The binder, an antibody Fv, covered a largely helical, acidic surface of a bacterial MoaD/ThiS family protein, together with a neighbouring strand and loops. All structures and binding effects described here were computed, and none was measured.

Target sequence: METADKNARGCQTAIQVLYFGLVRNAVKEAEETVMLPAGATVRDLLDILCQKHGEPLSDALFTVEGTLTASAMILLDGTNIYYAKGLDTEIDNQKSLHVLLTTTAMAGG

Starting design: VH: QVQLQESGPGLVKPSETLSLTCTVSGFNVGVSEWHWVRQAPGKGLEWLGVINVVVGEEYNTPFTSRLTISVDTSKNQFSLKLSSVTAADTAVYYCARAYIRVIDHWGQGTLVTVSS VL: EIVLTQSPDFQSVTPKEKVTITCRASQSVGTYLHWYQQKPDQSPKLLIKHASVLQSGIPSRFSGSGSGTDFTLTINSLEAEDAATYYCQQSYGNRWTFGQGTKLEIK

The two are predicted to dock like this:
Amino acid sequence: METADKNARGCQTAIQVLYFGLVRNAVKEAEETVMLPAGATVRDLLDILCQKHGEPLSDALFTVEGTLTASAMILLDGTNIYYAKGLDTEIDNQKSLHVLLTTTAMAGG
Amino acid sequence: QVQLQESGPGLVKPSETLSLTCTVSGFNVGVSEWHWVRQAPGKGLEWLGVINVVVGEEYNTPFTSRLTISVDTSKNQFSLKLSSVTAADTAVYYCARAYIRVIDHWGQGTLVTVSS
Amino acid sequence: EIVLTQSPDFQSVTPKEKVTITCRASQSVGTYLHWYQQKPDQSPKLLIKHASVLQSGIPSRFSGSGSGTDFTLTINSLEAEDAATYYCQQSYGNRWTFGQGTKLEIK
């Protein structure tokens, strides 16, 4: 994959993405740092990661309907996004995103 | 609601550069995946390439030497430049947005004619 | 490059009949195969995503099936407004491709 030079970047913040368990096995990396523009959401970040990592990640995290699978667990600075605005949770000052699948929610897969 | 609108010259001379801009409203161009697709008159759809500000761009193989896709976040626009055009580059050009690897929004398309 | 081959290229059909269009991929694309409808002088419109998921607002007479290399778009009880060109498209790899298209006309 080729990375372009991007003078079009606005204000950006770094977030560290950490992959655990079955998701870590699905992608080649245990962690990576992503630079996000101001106002980006968890949805935007996961979309970016699925573009980068392809179907191994998108199959693990998303249903064919485009919703998070029941087994997906996404923690923003340790807080499950379910208790915030879900995928629409804005990433502001947070430093980390943990991405994993729960073992008890693999039904229907 | 996401809306995309292509703009640019409808006529380009052979050997010159075709330049188009897609204006995006209802969504931040600095995230998501932004595609260009074209369709020669009476022909099928041809994927040209994609850009995401964070990940970078990917171009269809025949276009890697002639095509540049770029983003202007201050204007919420992304653009296409196709150099050294010939009559074979005459087509309707569409900009498009993808989400989780599915194109779900298309611009209205703009015809570009390459003629001397 | 992943080549998508549609069949047929062209079909003239009678309203209310069932129409089947196929798309074959040169290698497996899993369920990353999508269908678009394009009416004359219009931009393409997403019909089916991920082989079988009907996009919101699309009539239920449209359905899709398949995985891997062989995919089918079905229109049950064709209506006059379904006259259009239909394209399959894969998003499995980093470079995306469209099928050559299937044009449906009303008899």

Residues were numbered sequentially along each chain. In the starting model, the heavy-chain loops lay across the target helix bearing Asp47 and Gln51, while the light chain met the target between Glu55 and Glu65. Each round was compared with the template, the best design up to that point.

In round 1, heavy R101G was predicted to bind much more weakly. Heavy Arg101, in CDR-H3, had hydrogen-bonded to the backbone of target Cys50 and Gln51 and rested against Gly54. The variant could not be placed reliably, but removing this long, positive side chain plausibly removed an anchor.

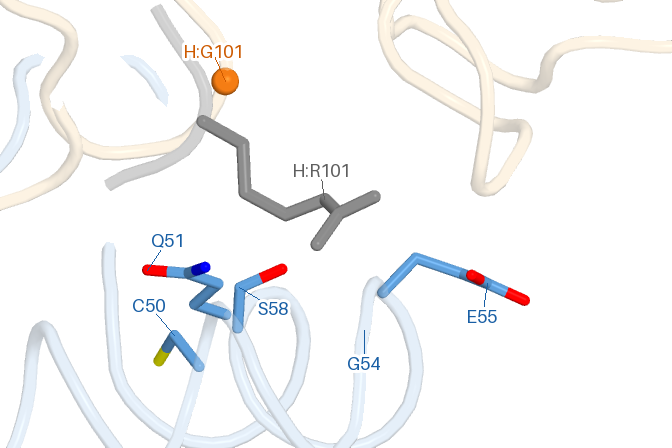
Heavy R101G overlaid on the template's pose near target Cys50, Gln51 and Gly54, with the old side chain gray, the new residue orange and target residues blue. These views use one predicted model apiece and draw its polar contacts as dashes; the text counts only contacts that most of the models share.

Heavy N28S + R101K, in round 2, was predicted to be neutral. Heavy Ser28 gave up a marginal CDR-H1 contact with target Ala38, and heavy Lys101 traded arginine's backbone bonds for a salt bridge to target Glu55. The pose shifted, with heavy Tyr99 moving its hydrogen bond from target Arg43 to Asp44. Gains and losses apparently balanced.

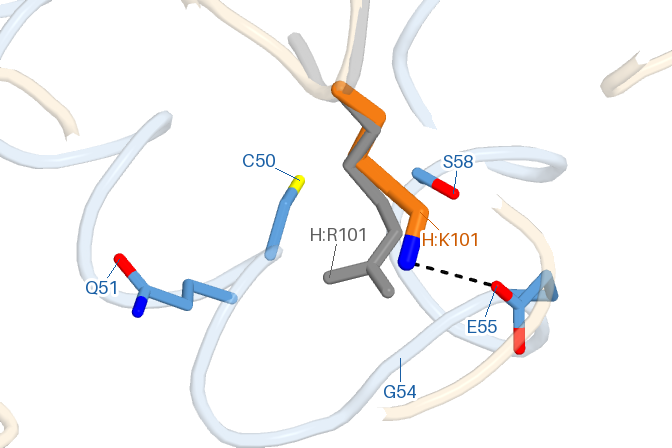
Heavy R101K beside target Cys50, Gln51 and Glu55.

Round 3 introduced heavy G56L, and predicted binding was essentially unchanged. This CDR-H2 position grazed target Gln51 as glycine and Lys52 as leucine, so the added side chain seemed to find little to pack against.

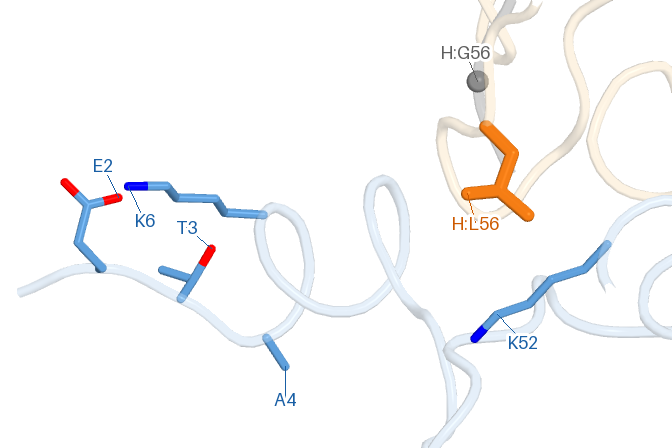
Heavy G56L near target Ala4, Lys6 and Lys52.

In round 4, heavy Y99F was predicted to be deleterious. The CDR-H3 ring still lay against target Arg43 and Asp47, but without its hydroxyl it no longer hydrogen-bonded to Arg43. Heavy Arg101 also lost its bond to the target Cys50 backbone. Ring packing alone appeared not to replace tyrosine.

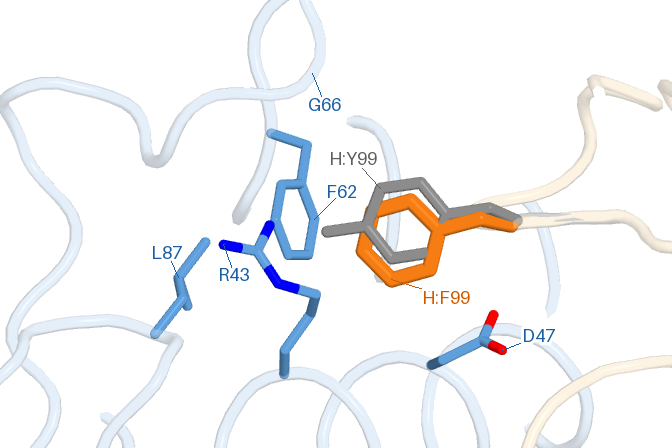
Heavy Y99F with target Arg43, Asp47 and Phe62.

With heavy V31K, in round 5, predicted binding was weaker. Heavy Val31, in CDR-H1, had packed against target Pro37 and Asp44. Lysine gave no dependable pose, so a preference for a nonpolar side chain here, despite the nearby acid, was only an inference.

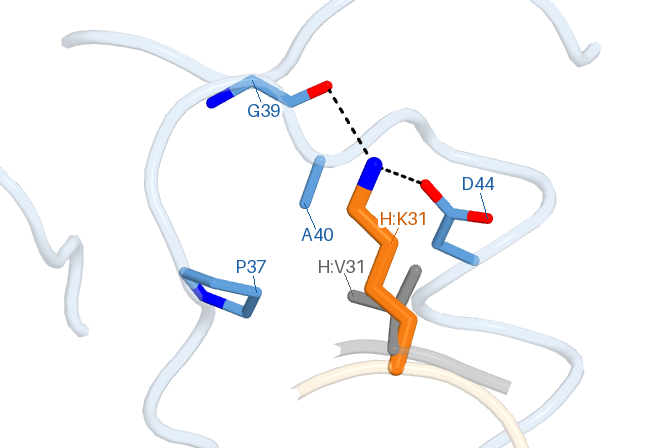
Heavy V31K near target Pro37, Ala40 and Asp44.

Round 6 tested heavy R101K alone, which was predicted to be tolerated, with no net gain. Lysine again exchanged the backbone bonds for a salt bridge to target Glu55, which also gained a hydrogen bond from the light Gly93 backbone. Either long, positive side chain thus seemed to serve where glycine had not.

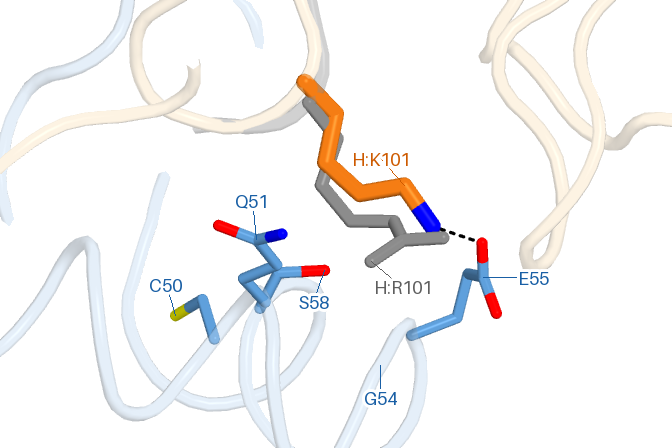
Heavy R101K among target Gln51, Gly54 and Glu55.

The round 7 variant, heavy G56W + Y99D, was predicted to bind more weakly. Heavy Trp56 packed against target Gln51. Heavy Asp99 formed a salt bridge with target Arg43 but brought its negative charge close to Asp47, and heavy Ile100 lost contact with target Cys50. Repulsion and loss of the ring may have outweighed the gains, although neither substitution was tested alone.

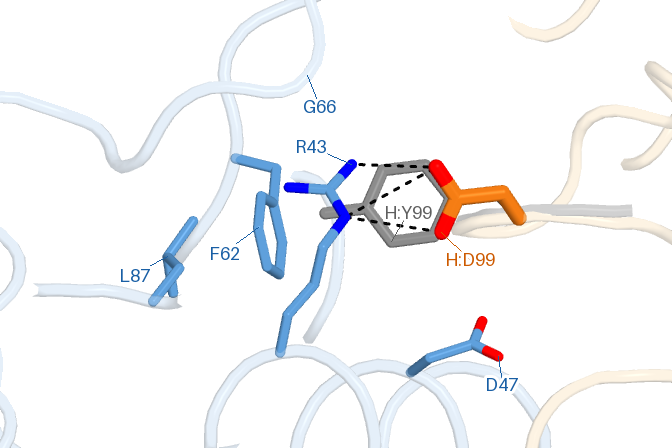
Heavy Y99D beside target Arg43 and Asp47.

In round 8, heavy V31Y + I100L was predicted to be highly damaging. In the template, heavy Ile100 packed against target Asp47, Cys50 and Phe62 and bonded to Asp47 through its backbone. No reliable pose emerged to distinguish the effect of altered branching there from that of a bulky ring at heavy position 31.

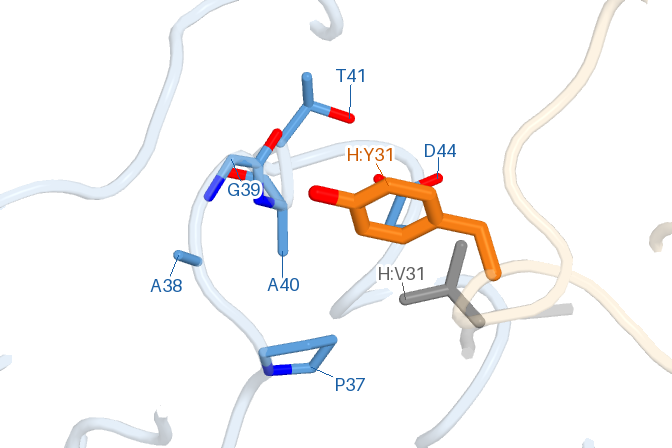
Heavy V31Y overlaid on the template's pose near target Pro37, Ala40 and Asp44.

Round 9 combined heavy V31I + E33R, and predicted binding was much weaker. Heavy Glu33 had lain against target Gln51, close to the like charge of Asp47, so a positive residue might have seemed complementary. Arginine may have been too large, but the variant's placement was uncertain and the two effects could not be separated.

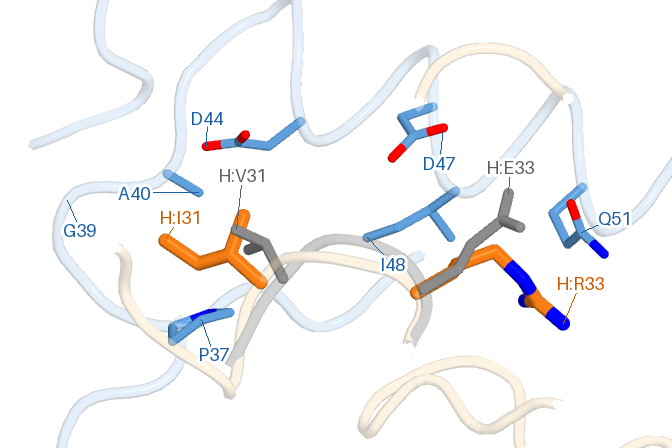
Heavy V31I + E33R with target Pro37, Asp44, Asp47 and Gln51.

Heavy V31Y + E57W, in round 10, was predicted to bind far more weakly. Heavy Glu57 had only brushed target Ala4, and the variant yielded no trustworthy contacts. The recurrence of heavy Tyr31 suggested that a large ring fitted poorly beside target Pro37, without proving it.

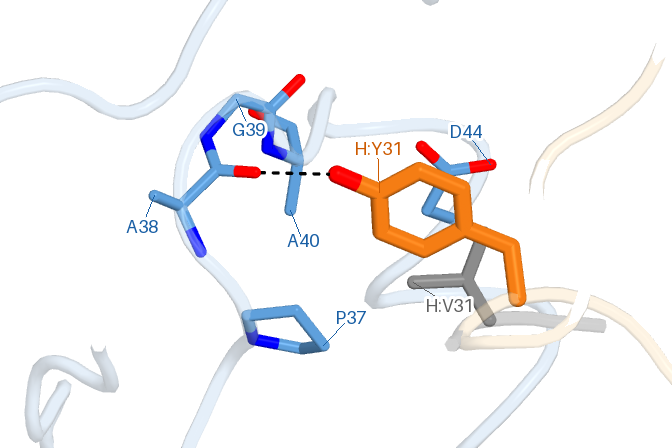
Heavy V31Y near target Pro37, Ala38 and Asp44.

In round 11, heavy N52L + light H50F was predicted to be strongly deleterious. Heavy Asn52 had packed against target Gln51, and light His50 against target Val64. Both replacements were more hydrophobic, but without a credible pose the contacts offered no explanation.

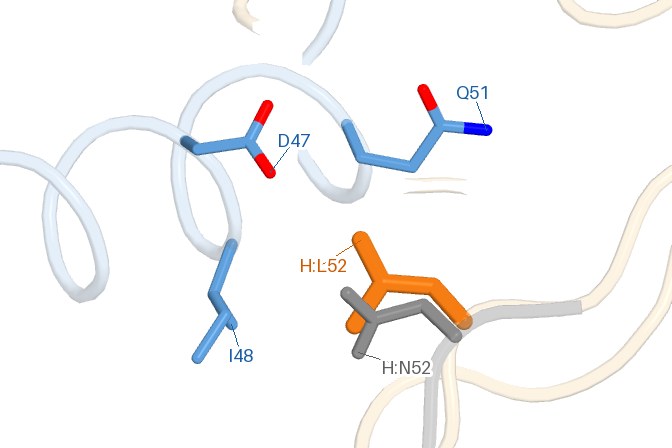
Heavy N52L beside target Asp47, Ile48 and Gln51.

Round 12 introduced heavy V31L, which was predicted to bind much more tightly and became the template. Leucine kept the contacts with target Pro37 and Asp44 and also reached Ala40. The pose shifted: heavy Asn28 settled against target Pro37, and heavy Tyr99 bonded to the side chain and backbone of target Asp44 instead of Arg43. Heavy Ile100 lost target Cys50, and light Lys49 lost its bond to the target Glu65 backbone. The longer aliphatic side chain probably filled this patch better in this background, though the rearrangement may also have contributed.

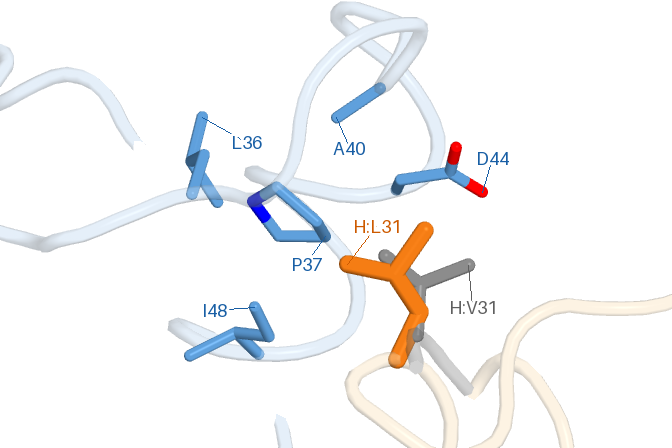
Heavy V31L with target Pro37, Ala40 and Asp44.

Heavy S32G, in round 13, was predicted to be neutral. In the new template heavy Ser32 only skimmed target Asp47, so little was lost with its side chain. Heavy Tyr99 returned from target Asp44 to Arg43 and heavy Ile100 regained target Cys50, suggesting that the two arrangements were comparable.

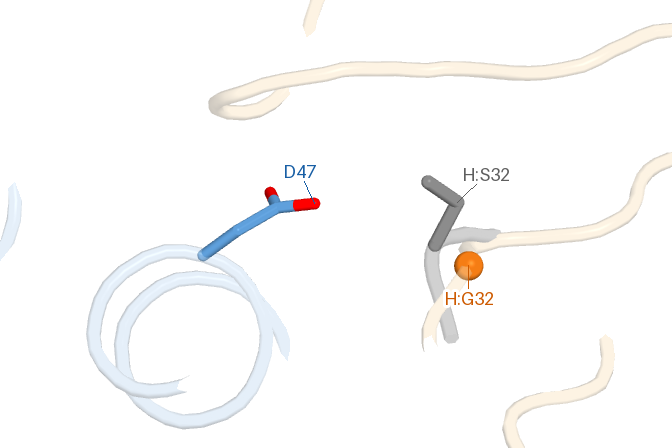
Heavy S32G next to target Asp47.

With heavy V55Y + Y99H, in round 14, predicted binding was far weaker. Heavy Val55 had touched target Gln51 and Lys52, whereas tyrosine packed against Ile48, Leu49 and Lys52 and hydrogen-bonded to target Glu32. Heavy His99 stayed against target Arg43 and bonded to Asp47, but lost the Asp44 contacts. The outcome matched the direction of other heavy Tyr99 replacements, although a cost from heavy Tyr55 could not be excluded.

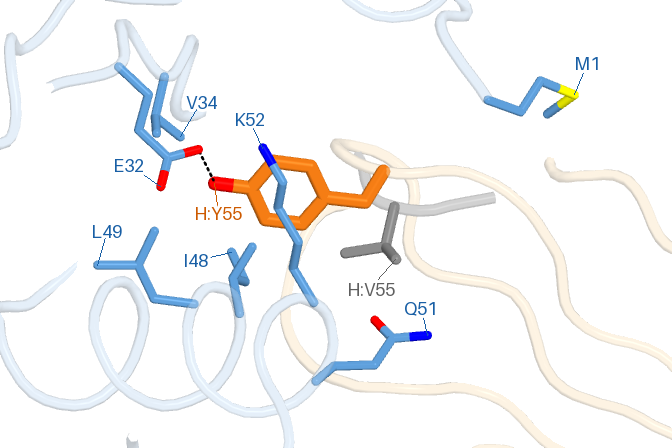
Heavy V55Y among target Glu32, Ile48, Leu49 and Lys52.

In round 15, heavy E33Q + R101K was predicted to be beneficial, and both substitutions entered the template. Heavy Gln33 kept the packing against target Gln51 and replaced a like-charge approach to Asp47 with a hydrogen bond. Target Glu55 gained a salt bridge from heavy Lys101 and a backbone bond from light Gly93, while losing a hydrogen bond from light Tyr92. Because R101K alone had been neutral earlier, relief of repulsion was the likelier source of the gain.

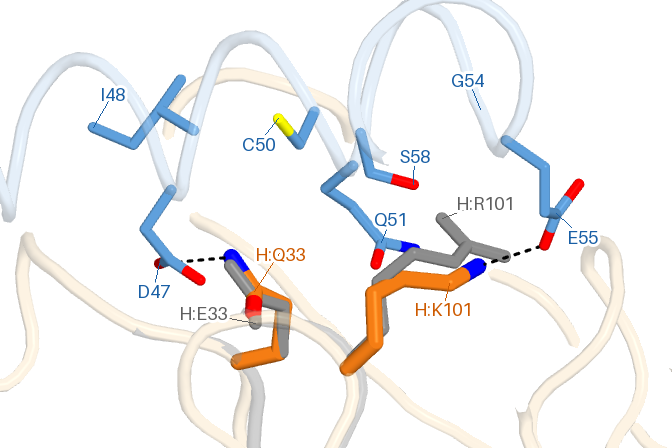
Heavy E33Q + R101K with target Asp47, Gln51 and Glu55.

The round 16 variant, heavy S32G + Q33I, was predicted to bind more tightly and was carried forward. Heavy Ile33 gave up the hydrogen bond to target Asp47 but packed against Ile48 as well as Gln51, and heavy Asn52 also reached target Ile48. Heavy Gly32 made no lasting contact, while heavy Tyr99 and Ile100 rearranged as in round 13. Since S32G had been neutral there, nonpolar packing at heavy position 33 probably mattered more than the lost bond, perhaps helped by the adjacent glycine.

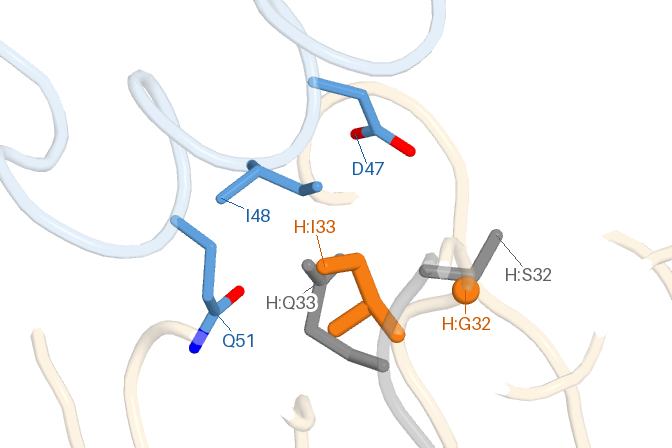
Heavy S32G + Q33I beside target Asp47, Ile48 and Gln51.

Round 17 made the reversion heavy L31V, and predicted binding stayed about the same. Valine retained target Pro37 and Asp44 and exchanged Ala40 for Ile48, which heavy Asn52 no longer touched. Leucine remained in the template, but its earlier advantage appeared to depend on the surrounding residues.

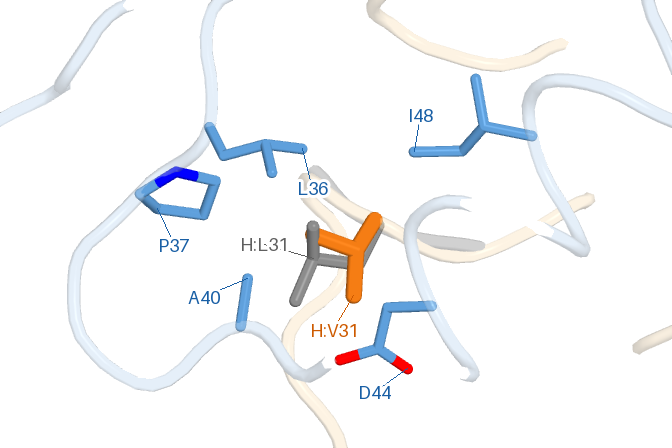
Heavy L31V near target Pro37, Ala40, Asp44 and Ile48.

In round 18, light G93Y was predicted to be neutral and was not retained. The CDR-L3 tyrosine made no stable contact, and target Glu55 lost both its bond to this position's backbone and its salt bridge with heavy Lys101. Those polar interactions therefore seemed to add little on balance.

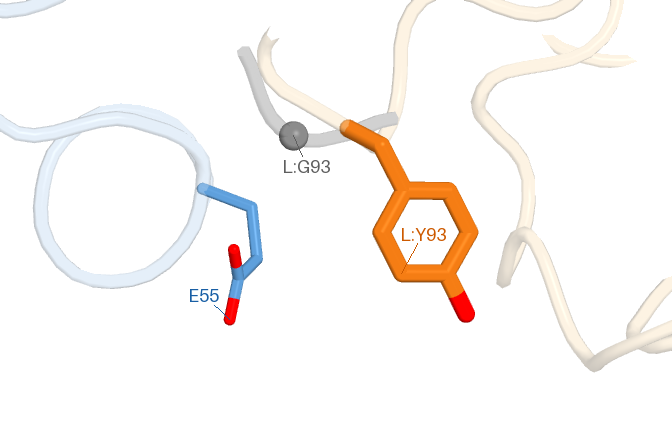
Light G93Y next to target Glu55.

The best design overall came from round 16 and carried heavy V31L + S32G + E33I + R101K, with the light chain unchanged. It was predicted to bind much more tightly than the starting design, and its interface was modelled with confidence.

Final design: VH: QVQLQESGPGLVKPSETLSLTCTVSGFNVGLGIWHWVRQAPGKGLEWLGVINVVVGEEYNTPFTSRLTISVDTSKNQFSLKLSSVTAADTAVYYCARAYIKVIDHWGQGTLVTVSS VL: EIVLTQSPDFQSVTPKEKVTITCRASQSVGTYLHWYQQKPDQSPKLLIKHASVLQSGIPSRFSGSGSGTDFTLTINSLEAEDAATYYCQQSYGNRWTFGQGTKLEIK

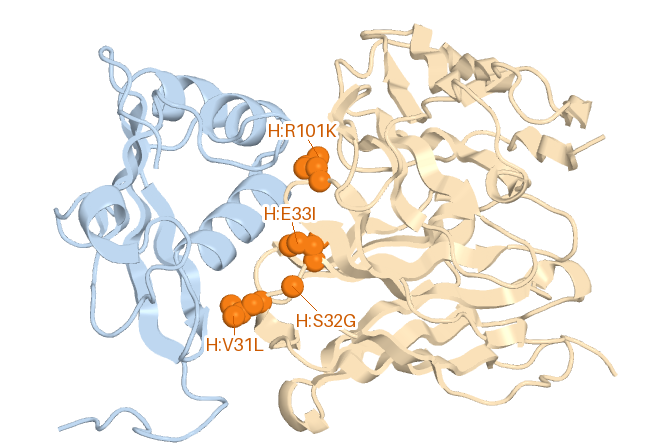
The whole final complex, with the target pale blue, the binder pale orange and side chains that differ from the start as orange spheres.

Overall, the predictions favored medium-sized aliphatic side chains in CDR-H1, despite the target's acidic surface. Heavy position 31 suited leucine against target Pro37, Ala40 and Asp44, with valine comparable in the final background. Heavy position 33 did best uncharged, particularly as isoleucine against target Ile48 and Gln51. In CDR-H3, the favored designs kept tyrosine at 99, offering both ring and hydroxyl near target Arg43, isoleucine at 100 against target Cys50 and Phe62, and lysine or arginine at 101. Heavy Val54 and Val55 and light Tyr32, Lys49, His50 and Val53 supplied further contacts, but were not individually tested.

The predictions argued against an acid beside target Asp47, replacement of heavy Tyr99, glycine at heavy 101 and lysine at heavy 31. Tyrosine at heavy 31 or 55, arginine at heavy 33 and the hydrophobic replacements of heavy Asn52 and light His50 were also disfavored, though only in paired substitutions. Added bulk at the peripheral heavy 56 and light 93 brought no predicted benefit.